# Side-chain requirements for a minibinder against a Streptomyces anti-sigma factor antagonist

This site on the Streptomyces anti-sigma factor antagonist posed a problem of mixed chemistry. Its helices presented aliphatic side chains beside polar and charged ones, and covering such a surface means balancing hydrophobic burial against the cost of taking polar groups out of water.

Target sequence: MNDIPREDRPNHLSVQPRVVDGVLVVTVEGEIDHDVKDLLNQALLSDDGAPPPRIVADLSGVTFMDSSGINVFVTTHRRVSGAQGWLRIAGAQESVVRLLQLVGIDEIIPCHRTVEEALNA

Starting 72-residue minibinder: MIDKVLKATEEFIKENPNYRGVLKEIKSEVEKVKAMNLDEKKSLEEVLYVMDAYEGPGDDLGVQILRKANQQ

A model of the two together, with the target as the first chain:
Amino acid sequence: MNDIPREDRPNHLSVQPRVVDGVLVVTVEGEIDHDVKDLLNQALLSDDGAPPPRIVADLSGVTFMDSSGINVFVTTHRRVSGAQGWLRIAGAQESVVRLLQLVGIDEIIPCHRTVEEALNA
Amino acid sequence: MIDKVLKATEEFIKENPNYRGVLKEIKSEVEKVKAMNLDEKKSLEEVLYVMDAYEGPGDDLGVQILRKANQQ
């Protein structure tokens, strides 16, 4: 359809889910904003439904994040915690860490320097 | 922290008449969290969940309230 807005196509974020020893590792690259919120949500829901859900969000390639990212991670944290699982953040760059700290999310969602540290936490 | 969030929400109600309805709902839900008498970490968790329930596209009211509360 010629009248579909291009803003609905996420082309500045790449997400790659993979499973490592029963943990869903979602590698995120690019910019997290409203336009890519659904893409990121879908990747974080891509576990195979094996309880408890255990997720590492690898943000090492994320160069920008706004409140849309906050909403995604809060929603995910609520879901996995209610199912006896966990969500951990790995590799967040300084600007992203500062946003997480400003809101207080780093006190709720553990932040690790690397995926390996998040997996072995 | 929860008292600072309530104070920030009241200031936002005065400053944002177009969002007054939703901000009053947020205030009411945060007051319910305060009444639970939770420890500080669990209170923050519940407040974050309240803010997440009222988010919309391009609307970061919750983040702005939390930023204002943390600056007090």

All structures and binding changes described here were computational predictions, not experimental observations. Each trial mutated the best binder so far, called the baseline, and was compared with it.

Trial 1. V63K replaced a valine in binder helix 4 that lay against target Ser67 and Ile70. Predicted affinity fell. The variant could not be placed reliably on the target, but a long, charged lysine plausibly suited this spot less than a compact hydrophobe.

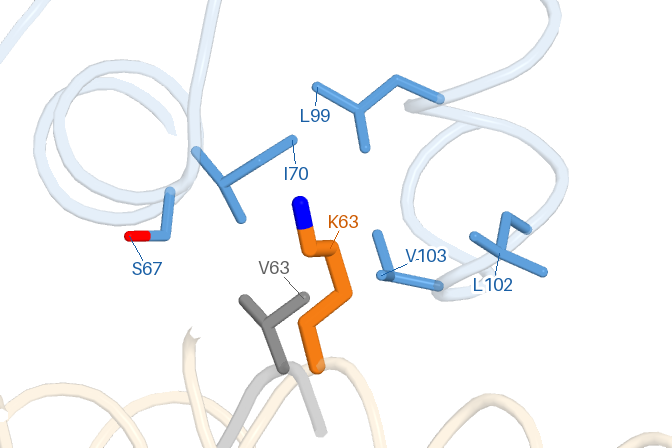
V63K is shown with the old side chain in gray, the new one in orange, and target Ser67, Ile70 and Val103 in blue. Only one of the repeated predictions is pictured each time, with dashes for its possible hydrogen bonds; some don't hold up in repeat predictions, and the text doesn't count them.

Trial 2. K41L changed a helix 3 lysine that rested on target Ile108. The variant underperformed in silico. Its binding geometry was uncertain, so contacts could not explain the loss.

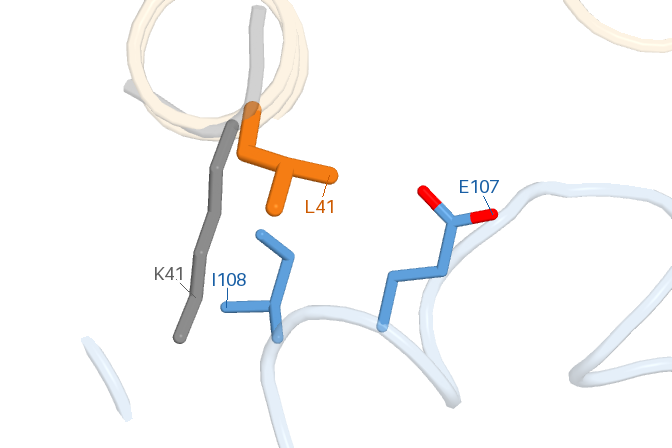
K41L is overlaid on the earlier design's pose, beside target Glu107 and Ile108.

Trial 3. L44S shortened a helix 3 leucine that contacted target Glu107 and Ile108. Predicted affinity hardly moved, and leucine was retained. Ser44 only grazed Ile108, while binder Asn70 gained a hydrogen bond to the target Val103 backbone. Either the leucine contributed little or changes elsewhere compensated.

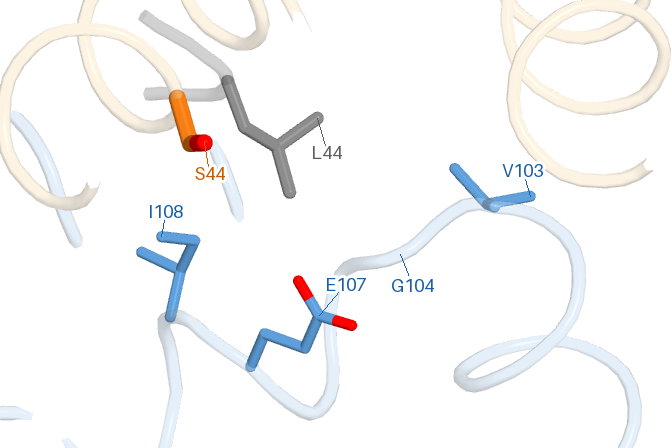
L44S is shown near target Glu107 and Ile108.

Trial 4. D52Y replaced a helix 3 aspartate that touched target Val74 and hydrogen-bonded to Thr75. The variant performed comparably in silico and was set aside. Tyr52 met target Ile70 and Asn71 and made a backbone hydrogen bond to the latter, but binder Tyr49 lost its hold on target His77. Gains and losses may have cancelled.

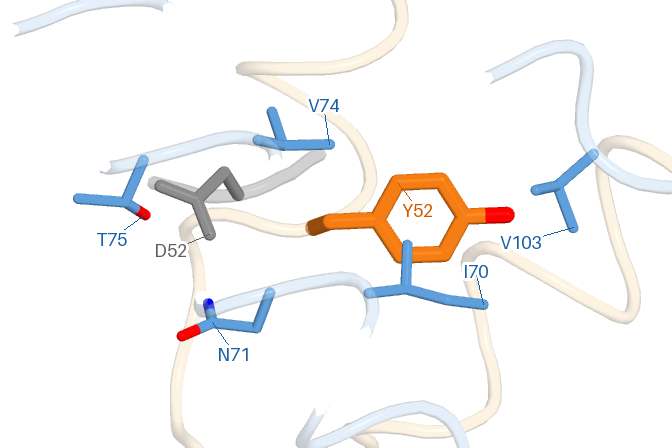
D52Y is shown with target Ile70, Asn71, Val74 and Thr75.

Trial 5. R67I exchanged a helix 4 arginine that only brushed target Leu102. Predicted affinity rose, and the variant became the baseline. Ile67 settled against target Leu102 and Val103, and binder Asn70 added a hydrogen bond to the Val103 backbone. A branched hydrocarbon probably covered this aliphatic patch better than a charged side chain could.

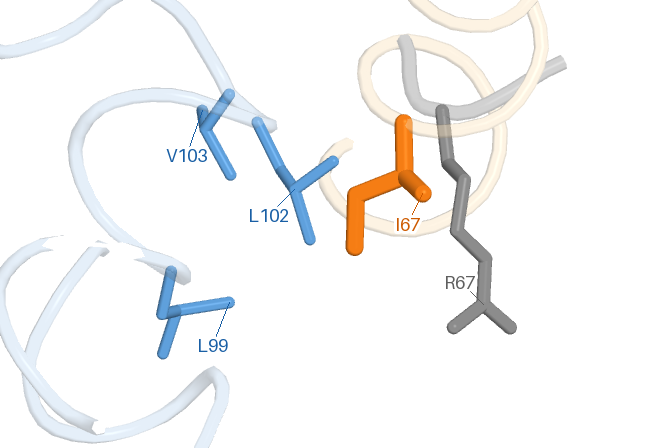
R67I is shown with target Leu99, Leu102 and Val103.

Trial 6. E55Y altered a binder loop glutamate, by then in marginal contact with target Asn71. The mutation was predicted to weaken binding. Tyr55 leaned on Asn71, but binder Glu45 lost its hydrogen bond to target His77, and binder Leu48 left target Val74. Accommodating the ring may have disturbed helix 3.

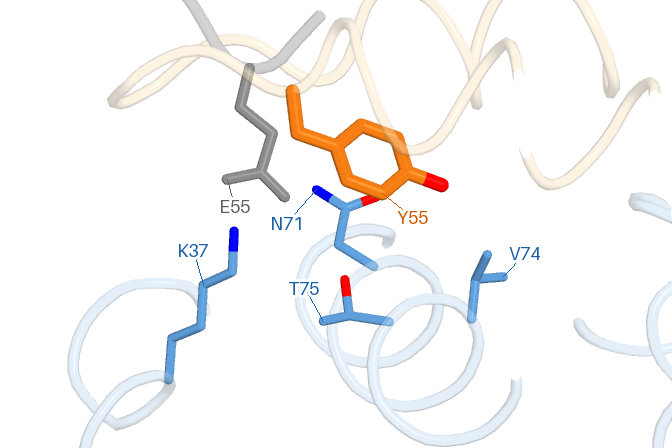
E55Y is shown near target Lys37, Asn71 and Val74.

Trial 7. E55W and D60T changed the same loop glutamate and a helix 4 aspartate, which skimmed target Asn71 and Ser67, respectively. The pair underperformed in silico. Trp55 covered target Ile70, Asn71 and Val74, and Thr60 met Ser67, yet helix 3 lost contacts with target Thr75, His77 and Ile108. Those losses may have outweighed the new packing, although neither mutation was tested alone.

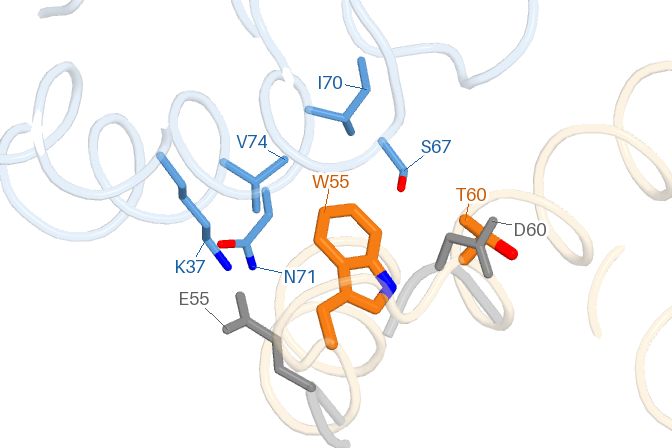
E55W and D60T are shown with target Ser67, Ile70, Asn71 and Val74.

Trial 8. D52H and E55W replaced the aspartate contacting target Val74 and Thr75 and the glutamate near target Asn71. Predicted affinity fell sharply. His52 hydrogen-bonded to Asn71 and Thr75, and Trp55 lay against target Ile70 and Asn71, but neither binder residue 52 nor Leu48 still packed against Val74. Uncovering that valine may have mattered, though the two mutations' effects could not be separated.

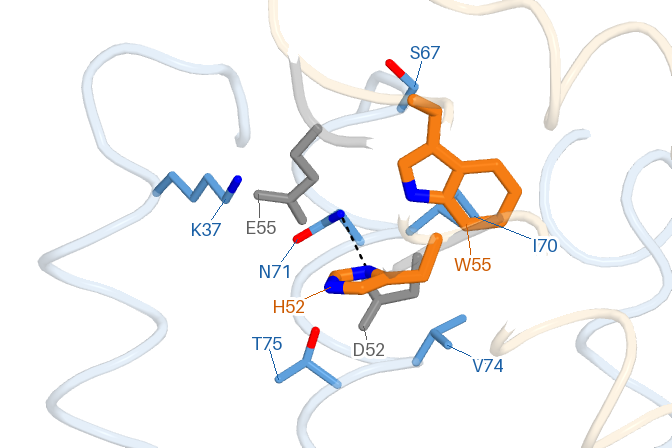
D52H and E55W are shown with target Ile70, Asn71, Val74 and Thr75.

Trial 9. I67E put a carboxylate where the helix 4 isoleucine covered target Leu102 and Val103. It was expected to reduce affinity greatly. Glu67 retained only the Leu102 contact. With both arginine and glutamate ranking below isoleucine, this patch appeared to prefer hydrocarbon to either charge.

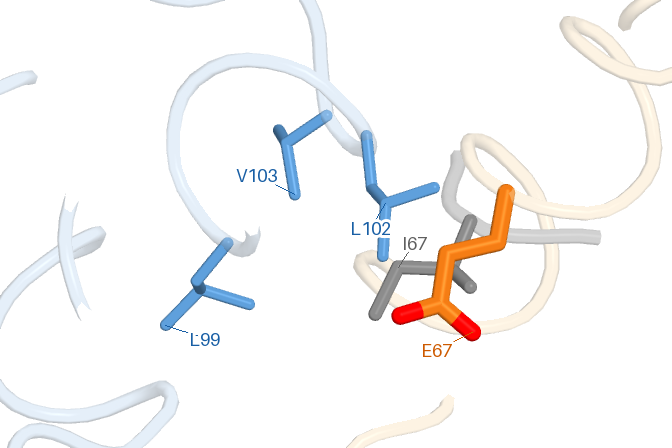
I67E is shown beside target Leu99, Leu102 and Val103.

Trial 10. D59L and L66M changed two helix 4 residues, an aspartate that scarcely reached target His34 and Asn71 and a leucine resting on target Val103. The pair outperformed the baseline in silico by a wide margin, and both were carried forward. Leu59 packed against target Ser67 and Asn71, Met66 stayed on Val103, and binder Asp52 gained hydrogen bonds to Asn71. Replacing a poorly paired charge with closer packing was a plausible benefit, but neither mutation could be credited alone.

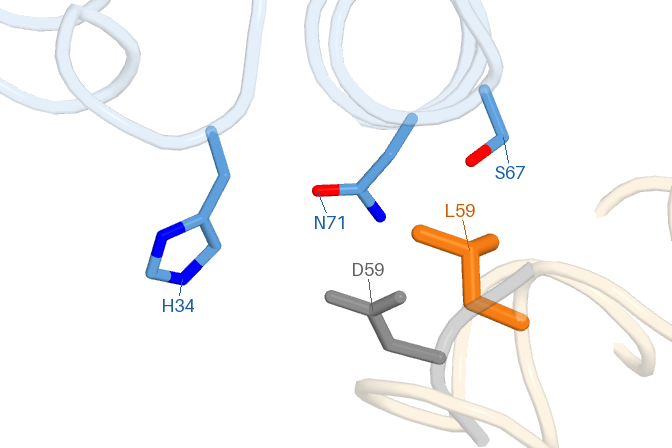
D59L is shown with target His34, Ser67 and Asn71.

Trial 11. Y49D replaced the helix 3 tyrosine lying across target Val74, His77 and Arg78. Binding was predicted to weaken substantially. Asp49 formed a salt bridge with Arg78 but gave up the ring's packing. One ion pair, competing with water, apparently could not replace that broad contact.

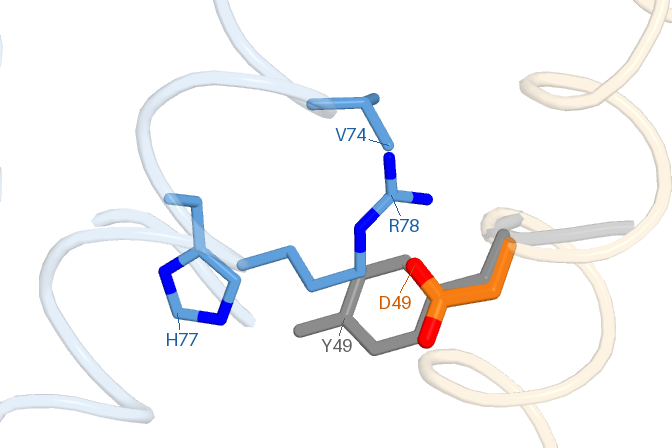
Y49D is shown with target Val74, His77 and Arg78.

Trial 12. E45V and I67S altered a helix 3 glutamate, which hydrogen-bonded to target His77 and touched Ile108, and the isoleucine over target Leu102 and Val103. Predicted affinity fell steeply. Val45 kept only Ile108, the new serine kept only Leu102, and binder Tyr49 lost its packing against His77. Either the missing hydrogen bond or the reduced burial could have contributed.

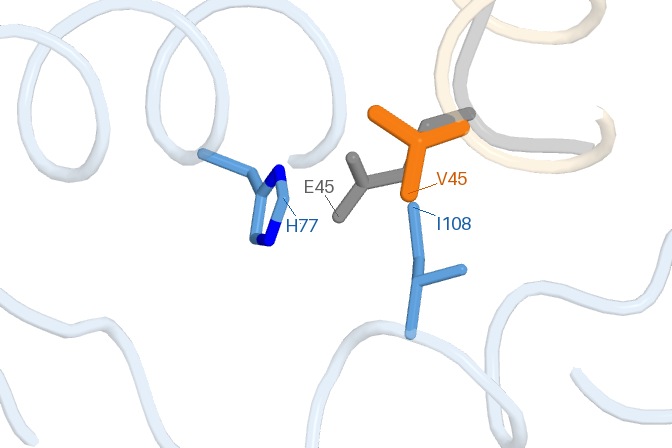
E45V is shown with target His77 and Ile108.

Trial 13. D52K reversed the charge of the aspartate that now hydrogen-bonded to target Asn71 and Thr75 and touched Val74. The variant underperformed heavily in silico. Lys52 contacted only Asn71, and binder Leu59 lost its packing against target Ser67 and Asn71. The long cation may have displaced that leucine, and new salt bridges elsewhere did not compensate.

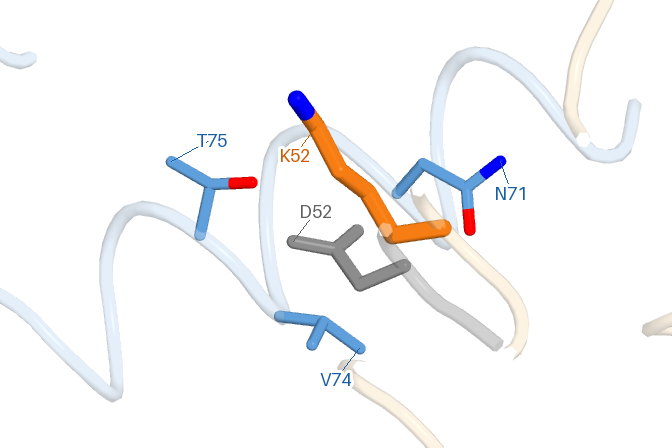
D52K is shown near target Asn71, Val74 and Thr75.

Trial 14. D52A trimmed the same aspartate, in contact with target Asn71, Val74 and Thr75, to a methyl group. The mutation was expected to enhance affinity and joined the baseline. Ala52 kept the backbone hydrogen bond to Asn71 and the Val74 contact, while binder Leu48 regained Val74. The carboxylate's hydrogen bonds perhaps had not repaid its desolvation, and alanine removed it without the bulk of tyrosine, histidine or lysine.

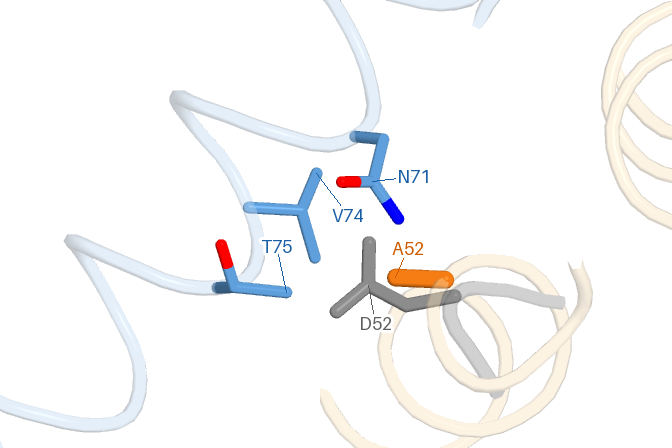
D52A is shown near target Asn71, Val74 and Thr75.

Trial 15. L59N substituted an amide for the leucine against target Ser67 and Asn71. Predicted affinity was essentially unchanged, so leucine stayed. Asn59 preserved both contacts and hydrogen-bonded to both residues, suggesting that polar bonding could stand in for hydrophobic burial at a similar size.

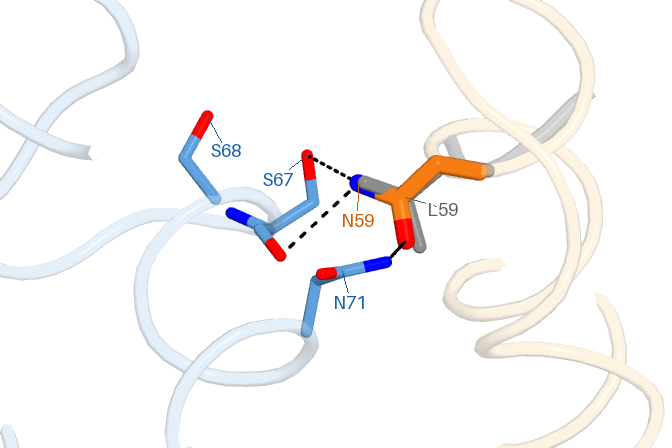
L59N is shown with target Ser67, Ser68 and Asn71.

Trial 16. E45Q neutralized the glutamate that hydrogen-bonded to target His77 and lay on Ile108. The variant roughly matched the baseline in silico and was not adopted. Gln45 packed against both residues without the hydrogen bond, so neither that bond nor the charge seemed essential.

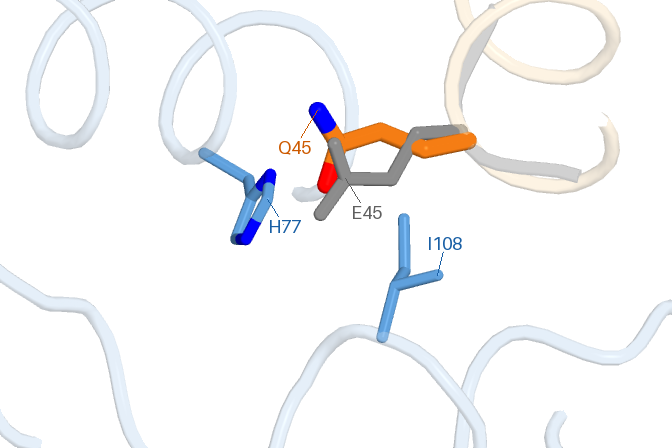
E45Q is shown beside target His77 and Ile108.

Trial 17. L48R replaced the helix 3 leucine nestled among target Val74, Ile105 and Ile108. It was predicted to weaken binding severely. No dependable model of the complex emerged, but a large, charged group was probably hard to accommodate among these aliphatic side chains.

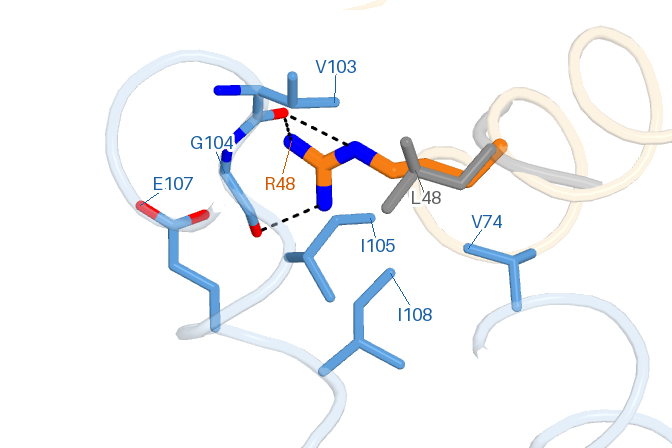
L48R is shown with target Val74, Ile105 and Ile108.

Trial 18. L59F introduced an aromatic ring where leucine met target Ser67 and Asn71. Predicted affinity fell. Phe59 kept those contacts and reached target Ile70, which binder Val63 ceased to touch. The ring may have crowded out a better-fitting neighbor.

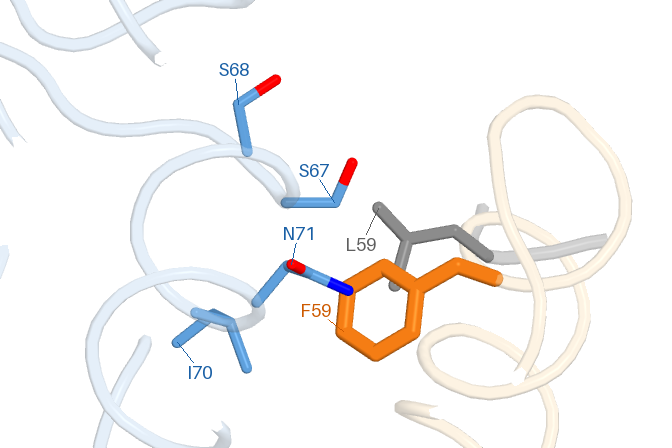
L59F is shown with target Ser67, Ile70 and Asn71.

Trial 19. K41E reversed the charge of the lysine at the fringe of target Glu107 and Ile108. Predicted affinity held about level, and lysine was retained. Glu41 remained just as peripheral, suggesting that the sign of the charge mattered little there, although the result with leucine stayed unexplained.

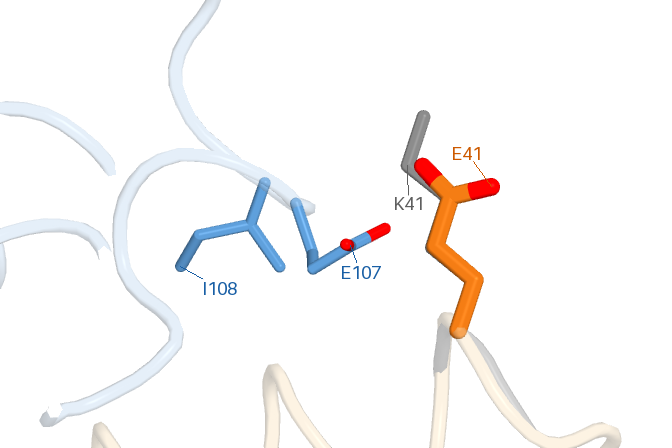
K41E is shown near target Glu107 and Ile108.

The best design combined D52A, D59L, L66M and R67I. It far outperformed the start in silico, and its interface was modelled with confidence.

Final sequence: MIDKVLKATEEFIKENPNYRGVLKEIKSEVEKVKAMNLDEKKSLEEVLYVMAAYEGPGLDLGVQIMIKANQQ

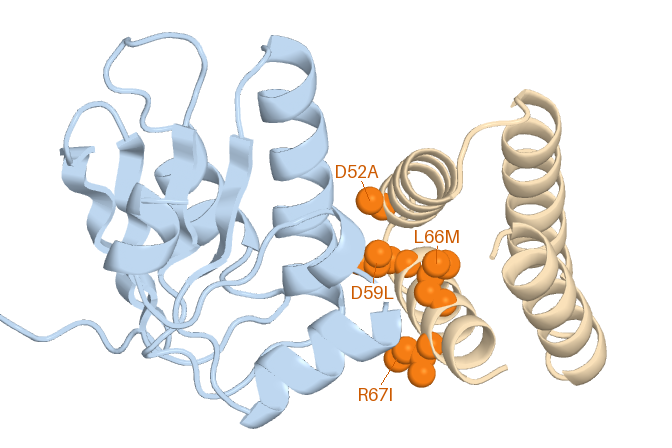
The final complex is shown with the target in pale blue, the binder in pale orange and the side chains that differ from the start as orange spheres.

Overall, the predictions favored hydrophobic coverage from two binder helices. On helix 3, this meant Leu48 among target Val74, Ile105 and Ile108, and the Tyr49 ring across target Val74, His77 and Arg78. On helix 4, it meant compact Val63 against target Ser67 and Ile70, and Ile67 over target Leu102 and Val103. Binder Met66 also covered that patch, and binder Asn70 hydrogen-bonded to its backbone.

Around target Asn71, the predictions favored modest, neutral side chains, with alanine at binder position 52 and leucine or asparagine at 59. They tolerated glutamate at 41, serine at 44 and glutamine at 45. They disfavored the charges tried at 48, 49, 63 and 67, lysine at 52, leucine at 41, and aromatic rings at 55 or 59, whose added contacts came with losses elsewhere.